A tyrosine on a loop, flanked by a proline and an isoleucine, is the landmark of this site on a polyketide cyclase/dehydrase from Mycosphaerellaceae. Nearby strands and a helical stretch add more nonpolar side chains, interspersed with serine, threonine and glutamate.

Target sequence: MVLIHTQIEIAAPPEKVRDIFLDFPKLSEWHKGLFKAIEYAPGKTTADVGDKLKVIGEGMTFEPIVLENSPAKLEWRGSLPYIFTGIHSYQFRPSQKNPGHTTLVQEENFTGLLSPLMWTSFGSSTKAGFEKLNADLKAKVESS

The starting design is an 82-residue minibinder: SLRRIVRLARRVVRYLQRLLRRAKRRGDEAAAAKVRDSANRFLNFTFYEVASQGAENDDPTADALLAELQRMKDDVNALYNS

Predicted structure:
């Protein structure tokens, strides 16, 4: 079940949007909010399936496992044991509305015993954080 | 509201404290440590959310709610170390 869904239209091809987003060492140059930093596994410059990333947010650091990294999608699974599991994704879709552009989709699916309580209390602030990232990426991509 | 967030946090922490007590009674130090770690990470995240929203909205209840969250964290750590 998808608990949080956001999307935005970006005036650039999907590969450009994806390449800018995956340049994690530069993330703090264009985004303040959802993430302070995202780091590849030690010694790596790519996010391969099974890799443990380090995702540094405000107030919490996660070490999610990459589930997919393809031209169409980056997806990872993170958890806080005994509380929830979250599957977080970025989809770089060719825009149906604007040929040649991207529909960026960012989603989170929370599961686990306490996940409904988390959603009812934190869902709107989490969604706002996703929307801030989407807007910052759009601005970065469209100015590049 | 900030009160709703802290009310949720209290319910979560009480549940985790039950798990922590059970793990300690059976001598399962790995489980106890993991429960304590998850509780601390959850409370740190919740503290950040309350502080951020309280400052953004100039909410006069924020300081009292932050103190309550800190007490929950202190209580979990005291239970773990007991």
């Amino acid at each position: 079940m998808v608990l949080i869904h956001t999307q935005i239209e970006i005036a650039a091809p999907p590969e450009k949007v994806r390449d800018i987003f995956l340049d994690f060492p530069k993330l703090s140059e264009w985004h303040k909010g959802l993430f302070k930093a995202i780091e590849y596994a030690p010694g790596k410059t790519t996010a391969d399936v099974g890799d443990k990333l380090k995702v540094i947010g405000e107030g919490m650091t996660f070490e999610p496992i990459v589930l997919e990294n393809s031209p169409a999608k980056l997806e990872w699974r993170g958890s806080l044991p005994y509380i929830f599991t979250g599957i977080h994704s970025y989809q770089f879709r060719p825009s149906q509305k604007n040929p040649g552009h991207t529909t960026l989709v960012q989603e989170e699916n929370f599961t686990g015993l306490l996940s409904p309580l988390m959603w009812t209390s934190f869902g709107s602030s989490t969604k706002a954080g996703f929307e801030k990232l989407n807007a910052d990426l759009k601005a970065k991509v469209e100015s590049s | 509201s900030l009160r709703r967030i802290v009310r949720l946090a209290r319910r979560v922490v009480r549940y985790l404290q039950r798990l922590l007590r059970r793990a300690k009674r059976r001598g399962d130090e790995a489980a106890a440590a993991k429960v304590r770690d998850s509780a601390n990470r959850f409370l740190n995240f919740t503290f950040y959310e309350v502080a951020s929203q309280g400052a953004e909205n100039d909410d006069p209840t924020a300081d009292a709610l932050l103190a309550e969250l800190q007490r929950m964290k202190d209580d979990v750590n005291a239970l773990y170390n007991s």

Every gain, loss and tie described here, like every structure, is computed rather than measured. The binder's first helix lies along target Leu113, Leu114 and Leu117, and its second crosses target Glu58 to Thr61. Both reach target Tyr82, the landmark, and Phe122. Each trial makes one or more swaps in the best binder so far, called the incumbent.

What does Arg4Asp do in the first helix?

Result: Predicted affinity holds steady, and the starting design remains the incumbent. Arginine and aspartate both only graze target Ser121, which suggests that charge matters little at this edge of the interface.

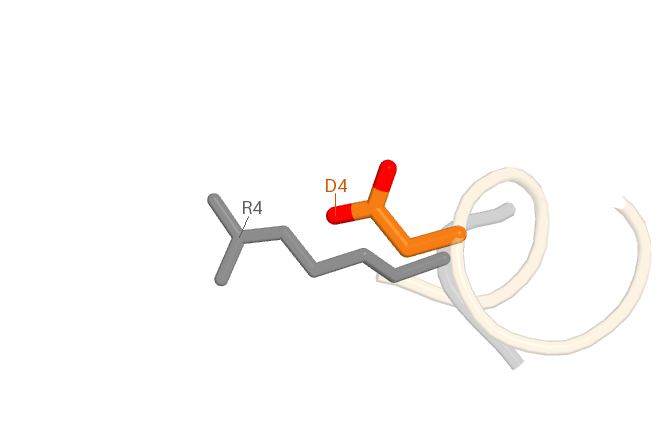
Arg4Asp, with the old side chain gray and the new one orange; target residues, blue in close-ups, are too distant to appear here. Only one of the repeated predictions is pictured each time, with dashes for its possible hydrogen bonds; the text goes by what most predictions agree on, which may be fewer bonds.

How does Phe42Arg + Asn44Thr fare?

Result: The calculation strongly disfavors it. In the incumbent, binder Phe42 rests against target Ile83 and Met118, while binder Asn44 skims target Gly59. The variant cannot be placed reliably, so its contacts are unknown. Putting a charge into a nonpolar patch is a plausible cause, though the swaps are not separated.

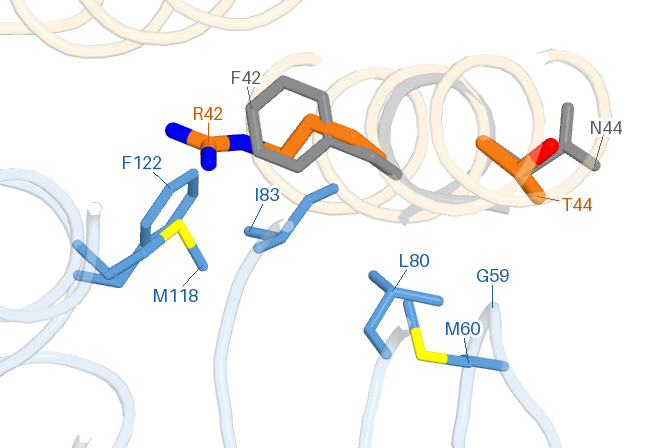
Phe42Arg + Asn44Thr, laid onto the earlier design's pose, with target Gly59, Met60, Leu80, Ile83, Met118 and Phe122.

What happens with Arg11Lys + Phe42Ser?

Result: Predicted affinity falls sharply, and again no dependable pose emerges. Binder Arg11 only brushes target Leu117, and lysine preserves its charge. Suspicion therefore rests on the serine, which is probably too small and polar to replace a ring against target Ile83 and Met118.

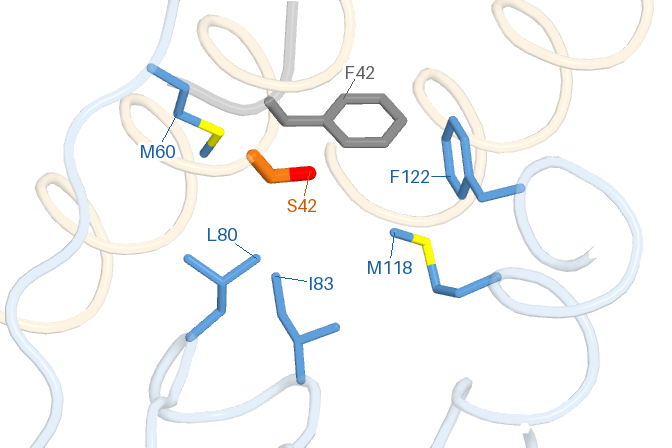
Phe42Ser among target Met60, Leu80, Ile83, Met118 and Phe122.

And Phe42His on its own?

Result: The swap is disfavored by the calculation. Histidine still meets target Ile83 and Met118 and also reaches target Phe122, so lost contacts are not the explanation. Its smaller, more polar ring presumably suits these greasy neighbors less well.

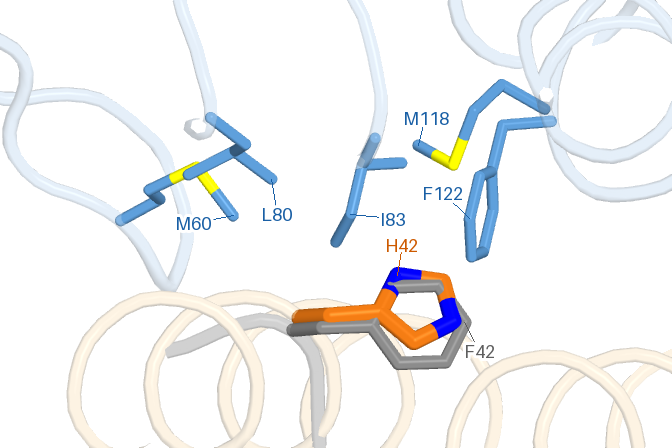
Phe42His with target Met60, Leu80, Ile83, Met118 and Phe122.

What comes of Arg4His?

Result: The calculation is indifferent, and the incumbent stays. A glancing contact with target Ser121 gives way to an equally faint one with target Thr120, again consistent with a tolerant, peripheral position.

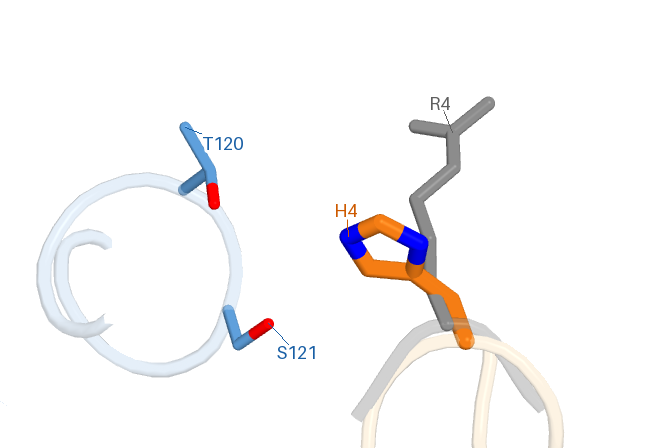
Arg4His near target Thr120 and Ser121.

How does Ser38Thr + Ser52Lys compare?

Result: Predicted affinity rises, and this variant becomes the incumbent. Binder Thr38 keeps the serine's hydrogen bond to the backbone of target Pro81 and, with an extra methyl group, now packs against target Leu80 and Ile83. Binder Ser52 had no stable partner, whereas the longer lysine hydrogen-bonds to target Ser125. Binder Val12 also gains contact with target Ile83. Either swap, or both, could supply the gain.

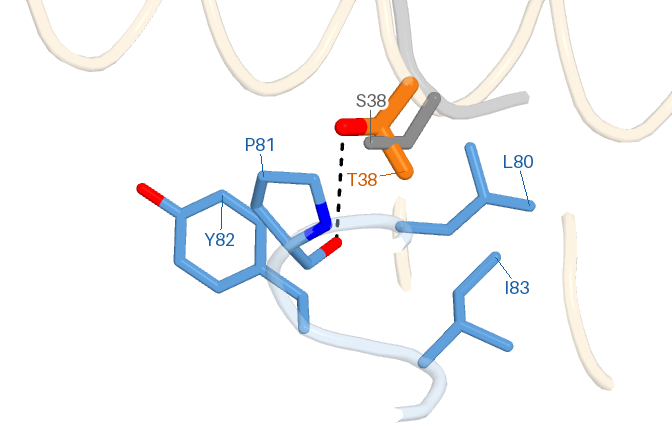
Ser38Thr beside target Leu80, Pro81, Tyr82 and Ile83.

What is the effect of Tyr48Lys?

Result: Predicted affinity falls, so the tyrosine stays. It lies across target Glu58 and Gly59, while lysine touches only the glycine. No salt bridge with the glutamate appears, and a broad ring seems to cover this surface better than a flexible chain.

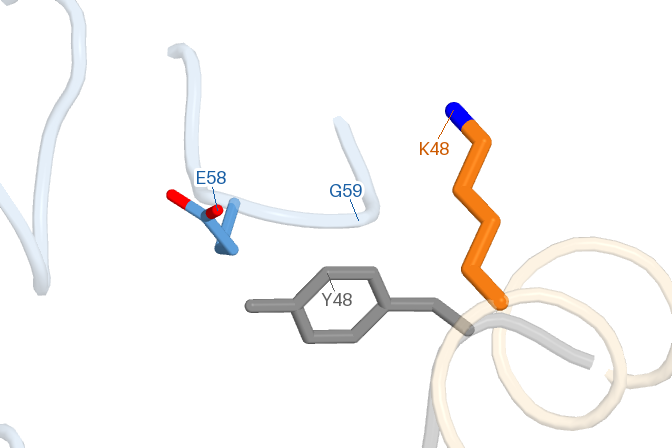
Tyr48Lys next to target Glu58 and Gly59.

Where does Leu8Asn lead?

Result: It is strongly favored by the calculation and is carried forward. The incumbent's leucine leans on target Met118; asparagine instead hydrogen-bonds to target Ser121. Along the same helix, binder Arg4, Arg11 and Tyr15 gain packing against target Thr120, Leu117 and Leu114, respectively. A compact amide facing the serine hydroxyl may let the whole helix settle more closely.

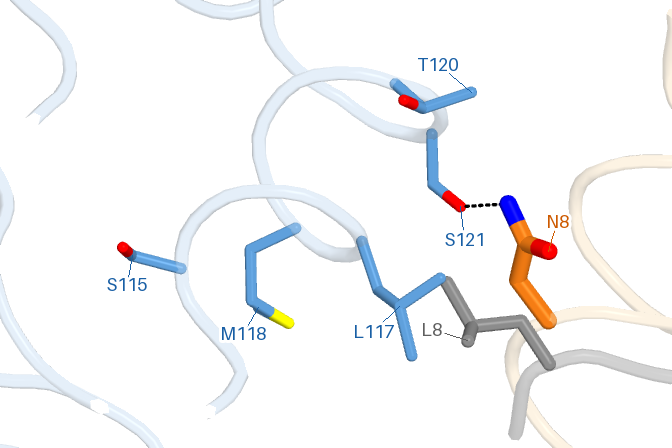
Leu8Asn with target Ser115, Leu117, Met118, Thr120 and Ser121.

What about Leu16Met + Glu49Asp?

Result: A large fall in predicted affinity leaves the incumbent in place. Methionine presses against target Tyr82 and Ile83, which the leucine only skimmed. Aspartate retains the glutamate's contact with target Phe122 but not its hydrogen bond to target Ser125. Binder Thr38 trades its bond to the target Pro81 backbone for simple packing, and target Thr120 loses binder Arg4 while gaining a hydrogen bond from binder Asn8. The interface appears to shift, and neither swap can be blamed alone.

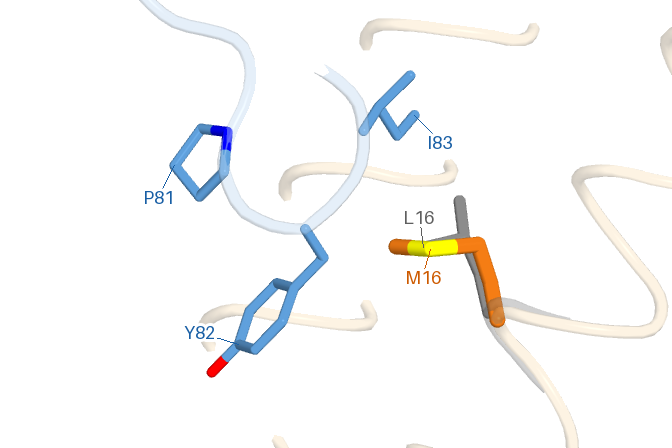
Leu16Met beside target Pro81, Tyr82 and Ile83.

How does the calculation treat Gln53Arg?

Result: Predicted affinity is about the same, and the swap is not kept. Arginine turns a faint contact with target Ser125 into a hydrogen bond, while binder Arg4 loses its packing on target Thr120. These changes may offset each other, or both may be minor.

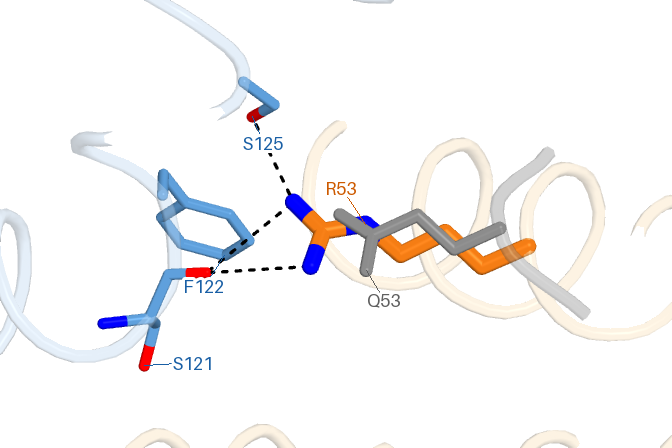
Gln53Arg near target Ser121, Phe122 and Ser125.

What follows from Thr38Asn + Phe45Ser?

Result: The pair is heavily disfavored by the calculation. Binder Asn38 touches target Leu80 and Pro81 but lacks the threonine's backbone hydrogen bond and its contact with target Ile83. Binder Phe45 covered target Gly59, Met60 and Phe122, whereas serine scarcely reaches the first two. Binder Tyr48 also loses a hydrogen bond to target Glu58. Both swaps remove plausible anchors, so their shares are uncertain.

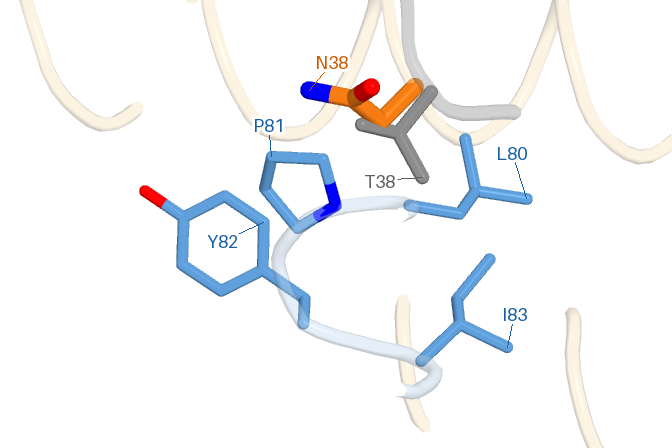
Thr38Asn with target Leu80, Pro81, Tyr82 and Ile83.

How does Leu19Phe + Lys34Arg turn out?

Result: It ties with the incumbent in the calculation and is set aside. Phenylalanine meets target Tyr82 as leucine did. Arginine gives up the lysine's packing against target Pro81 and Tyr82, merely grazing the latter. Binder Leu16 gains packing on target Tyr82 and Ile83, perhaps compensating.

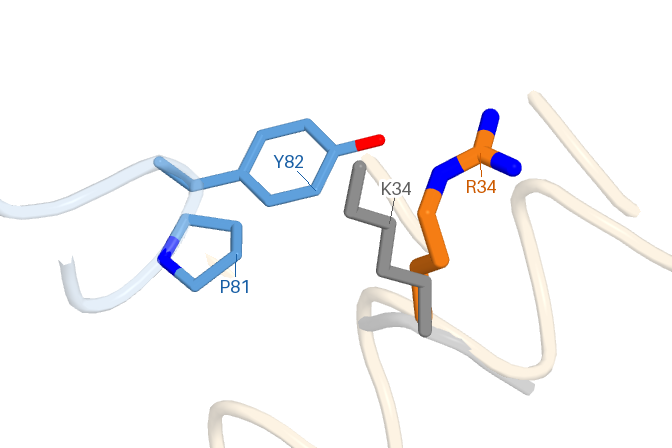
Lys34Arg near target Pro81 and Tyr82.

What does Lys34Ser + Glu49Gln do?

Result: The calculation favors it, making it the new incumbent. Binder Ser34 lets go of target Pro81 but stays against target Tyr82 and adds a hydrogen bond to it. Binder Leu16 and Thr38 also close in on that tyrosine. Binder Gln49 still lies on target Phe122, without the bond to target Ser125, and binder Tyr48 loses its bond to target Glu58. A snugger fit around the landmark may outweigh these losses, though neither swap is tested alone.

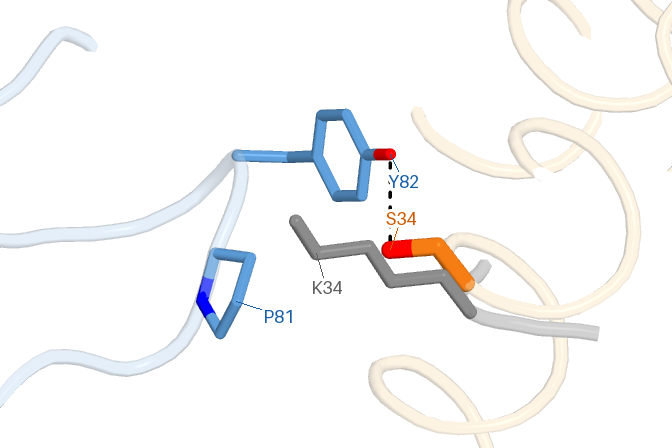
Lys34Ser beside target Pro81 and Tyr82.

What happens with Ile5Leu + Val35Trp?

Result: Predicted affinity falls steeply. Binder Leu5 keeps the isoleucine's contact with target Phe122 but loses target Ser121. Tryptophan touches target Tyr82 as valine did, yet binder Leu16 and Leu19 come away from that ring and binder Ser34 loses its hydrogen bond to it. Crowding by the bulky indole is a reasonable guess, although the leucine may contribute.

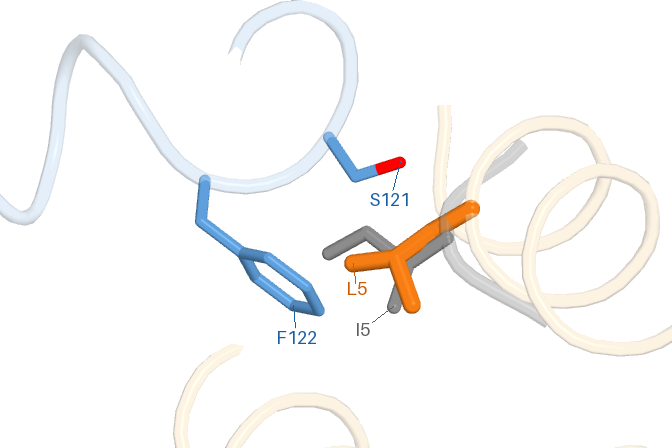
Ile5Leu next to target Ser121 and Phe122.

How does Ala31Gly + Phe42Tyr fare?

Result: There is no clear change in predicted affinity, so the incumbent stands. Glycine, like alanine, hardly reaches target Tyr82. Binder Tyr42 preserves the phenylalanine's contacts with target Leu80, Ile83 and Met118, suggesting that this patch accepts a hydroxyl when the six-membered ring remains.

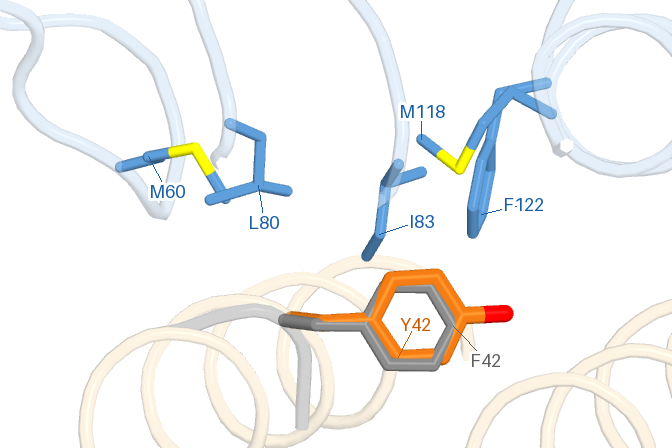
Phe42Tyr among target Met60, Leu80, Ile83, Met118 and Phe122.

What is the effect of Leu16Ser?

Result: The calculation disfavors it. Serine still touches target Tyr82 and even hydrogen-bonds to it, but binder Ser34 loses both its bond and its packing there. Binder Tyr15 also gains contact with that tyrosine while losing target Leu114. The new bond seems to come at the expense of a better arrangement.

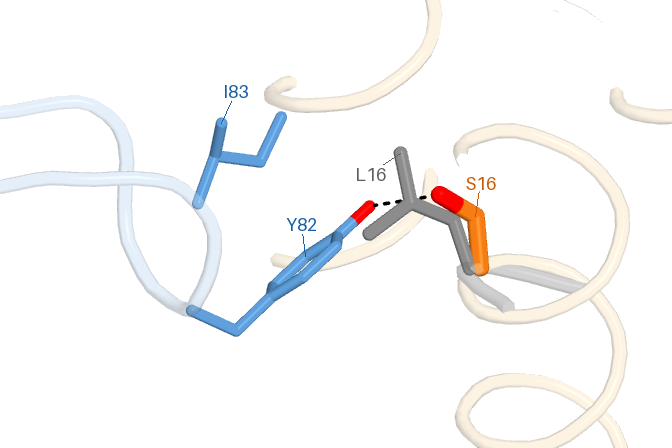
Leu16Ser with target Tyr82 and Ile83.

What comes of Asn8Phe?

Result: Predicted affinity falls a long way, and asparagine is retained. The ring spreads over target Leu117, Met118, Ser121 and Phe122, but the hydrogen bond to the serine disappears and binder Phe42 loses contact with target Met118. Since leucine also ranks well below asparagine, this position appears to reward a polar match over nonpolar bulk.

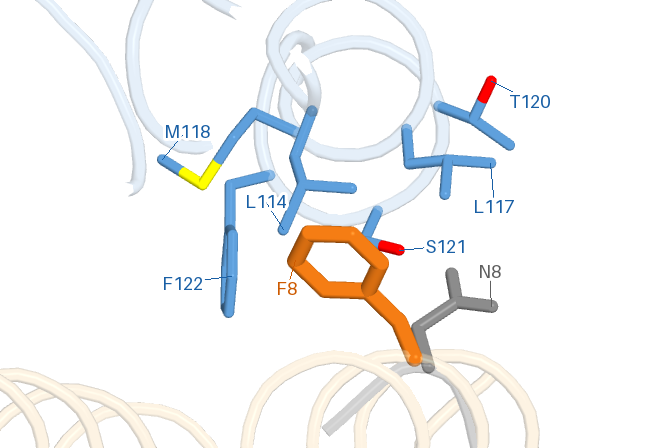
Asn8Phe with target Leu114, Leu117, Met118, Thr120, Ser121 and Phe122.

How does Tyr15Phe + Gln49Lys compare?

Result: The calculation rates it level with the incumbent, which stays. Binder Phe15 keeps the contacts with target Leu113 and Leu114, so the hydroxyl looks dispensable. Binder Lys49 remains on target Phe122 and adds a hydrogen bond to target Ser125, while binder Lys52 loses the salt bridge it makes with target Glu58 in the incumbent, possibly an even trade.

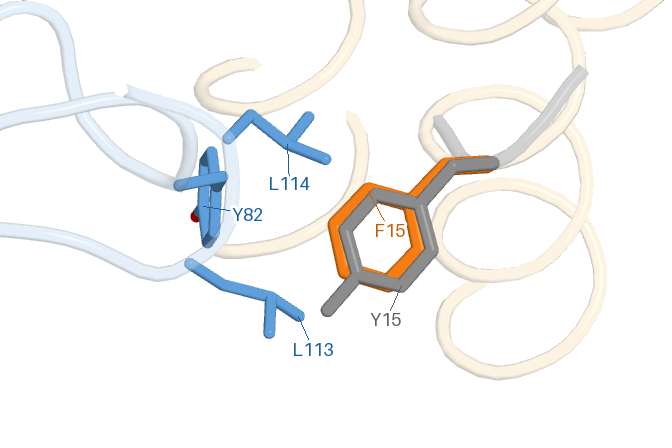
Tyr15Phe near target Tyr82, Leu113 and Leu114.

What about Val12Met + Ala31Tyr?

Result: Predicted affinity is essentially unchanged, and neither swap is adopted. Methionine extends the valine's reach from target Ile83 and Leu114 to include Leu117 and Met118. Binder Tyr31 packs against target Tyr82, which alanine only brushed. However, binder Leu16 loses that tyrosine and binder Phe42 loses target Leu80, so the added bulk may simply redistribute the packing.

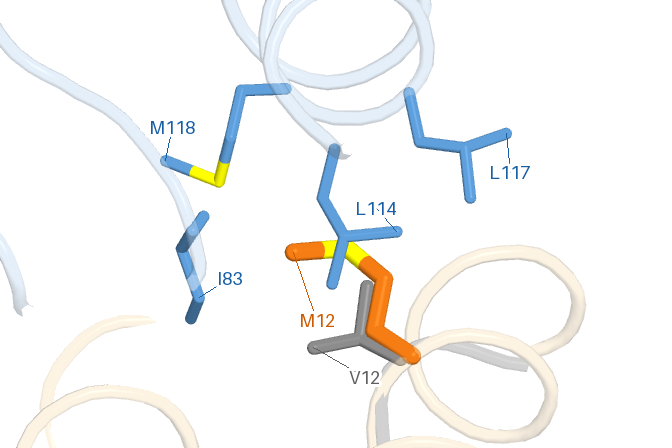
Val12Met among target Ile83, Leu114, Leu117 and Met118.

The best design overall carries Leu8Asn + Lys34Ser + Ser38Thr + Glu49Gln + Ser52Lys, and its predicted affinity is far above that of the start.

Its sequence: SLRRIVRNARRVVRYLQRLLRRAKRRGDEAAAASVRDTANRFLNFTFYQVAKQGAENDDPTADALLAELQRMKDDVNALYNS

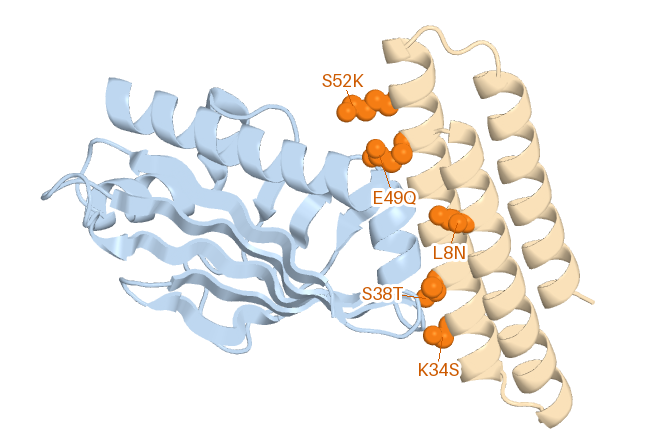
The whole final complex, with the target pale blue, the binder pale orange and the side chains that differ from the start as orange spheres.

What, then, does this target want from a binder?

The predictions favor an aromatic center on the second helix. Binder position 42 suits phenylalanine or tyrosine against target Leu80, Ile83 and Met118. Binder Phe45 covers target Gly59, Met60 and Phe122, and binder Tyr48 lies over target Glu58 and Gly59. Around target Tyr82, the favored arrangement uses moderately sized aliphatic side chains, binder Leu16, Leu19 and Val35.

The predictions also favor small, well-placed polar groups. The clearest case is binder Asn8, bonded to target Ser121. Binder Thr38, bonded to the target Pro81 backbone, and Ser34, bonded to target Tyr82, fit the pattern, but they share credit with binder Lys52 and Gln49, respectively. In the best design, that lysine pairs with target Glu58 and the glutamine rests on target Phe122.

In the binder, the calculation argues against large nonpolar residues at position 8, serine at 16, histidine at 42 and lysine at 48. Less certainly, because they come in paired swaps, it warns against arginine or serine at 42, serine at 45, asparagine at 38, tryptophan at 35 and aspartate at 49. An added contact is no guarantee of higher predicted affinity, particularly when a neighbor loses its own.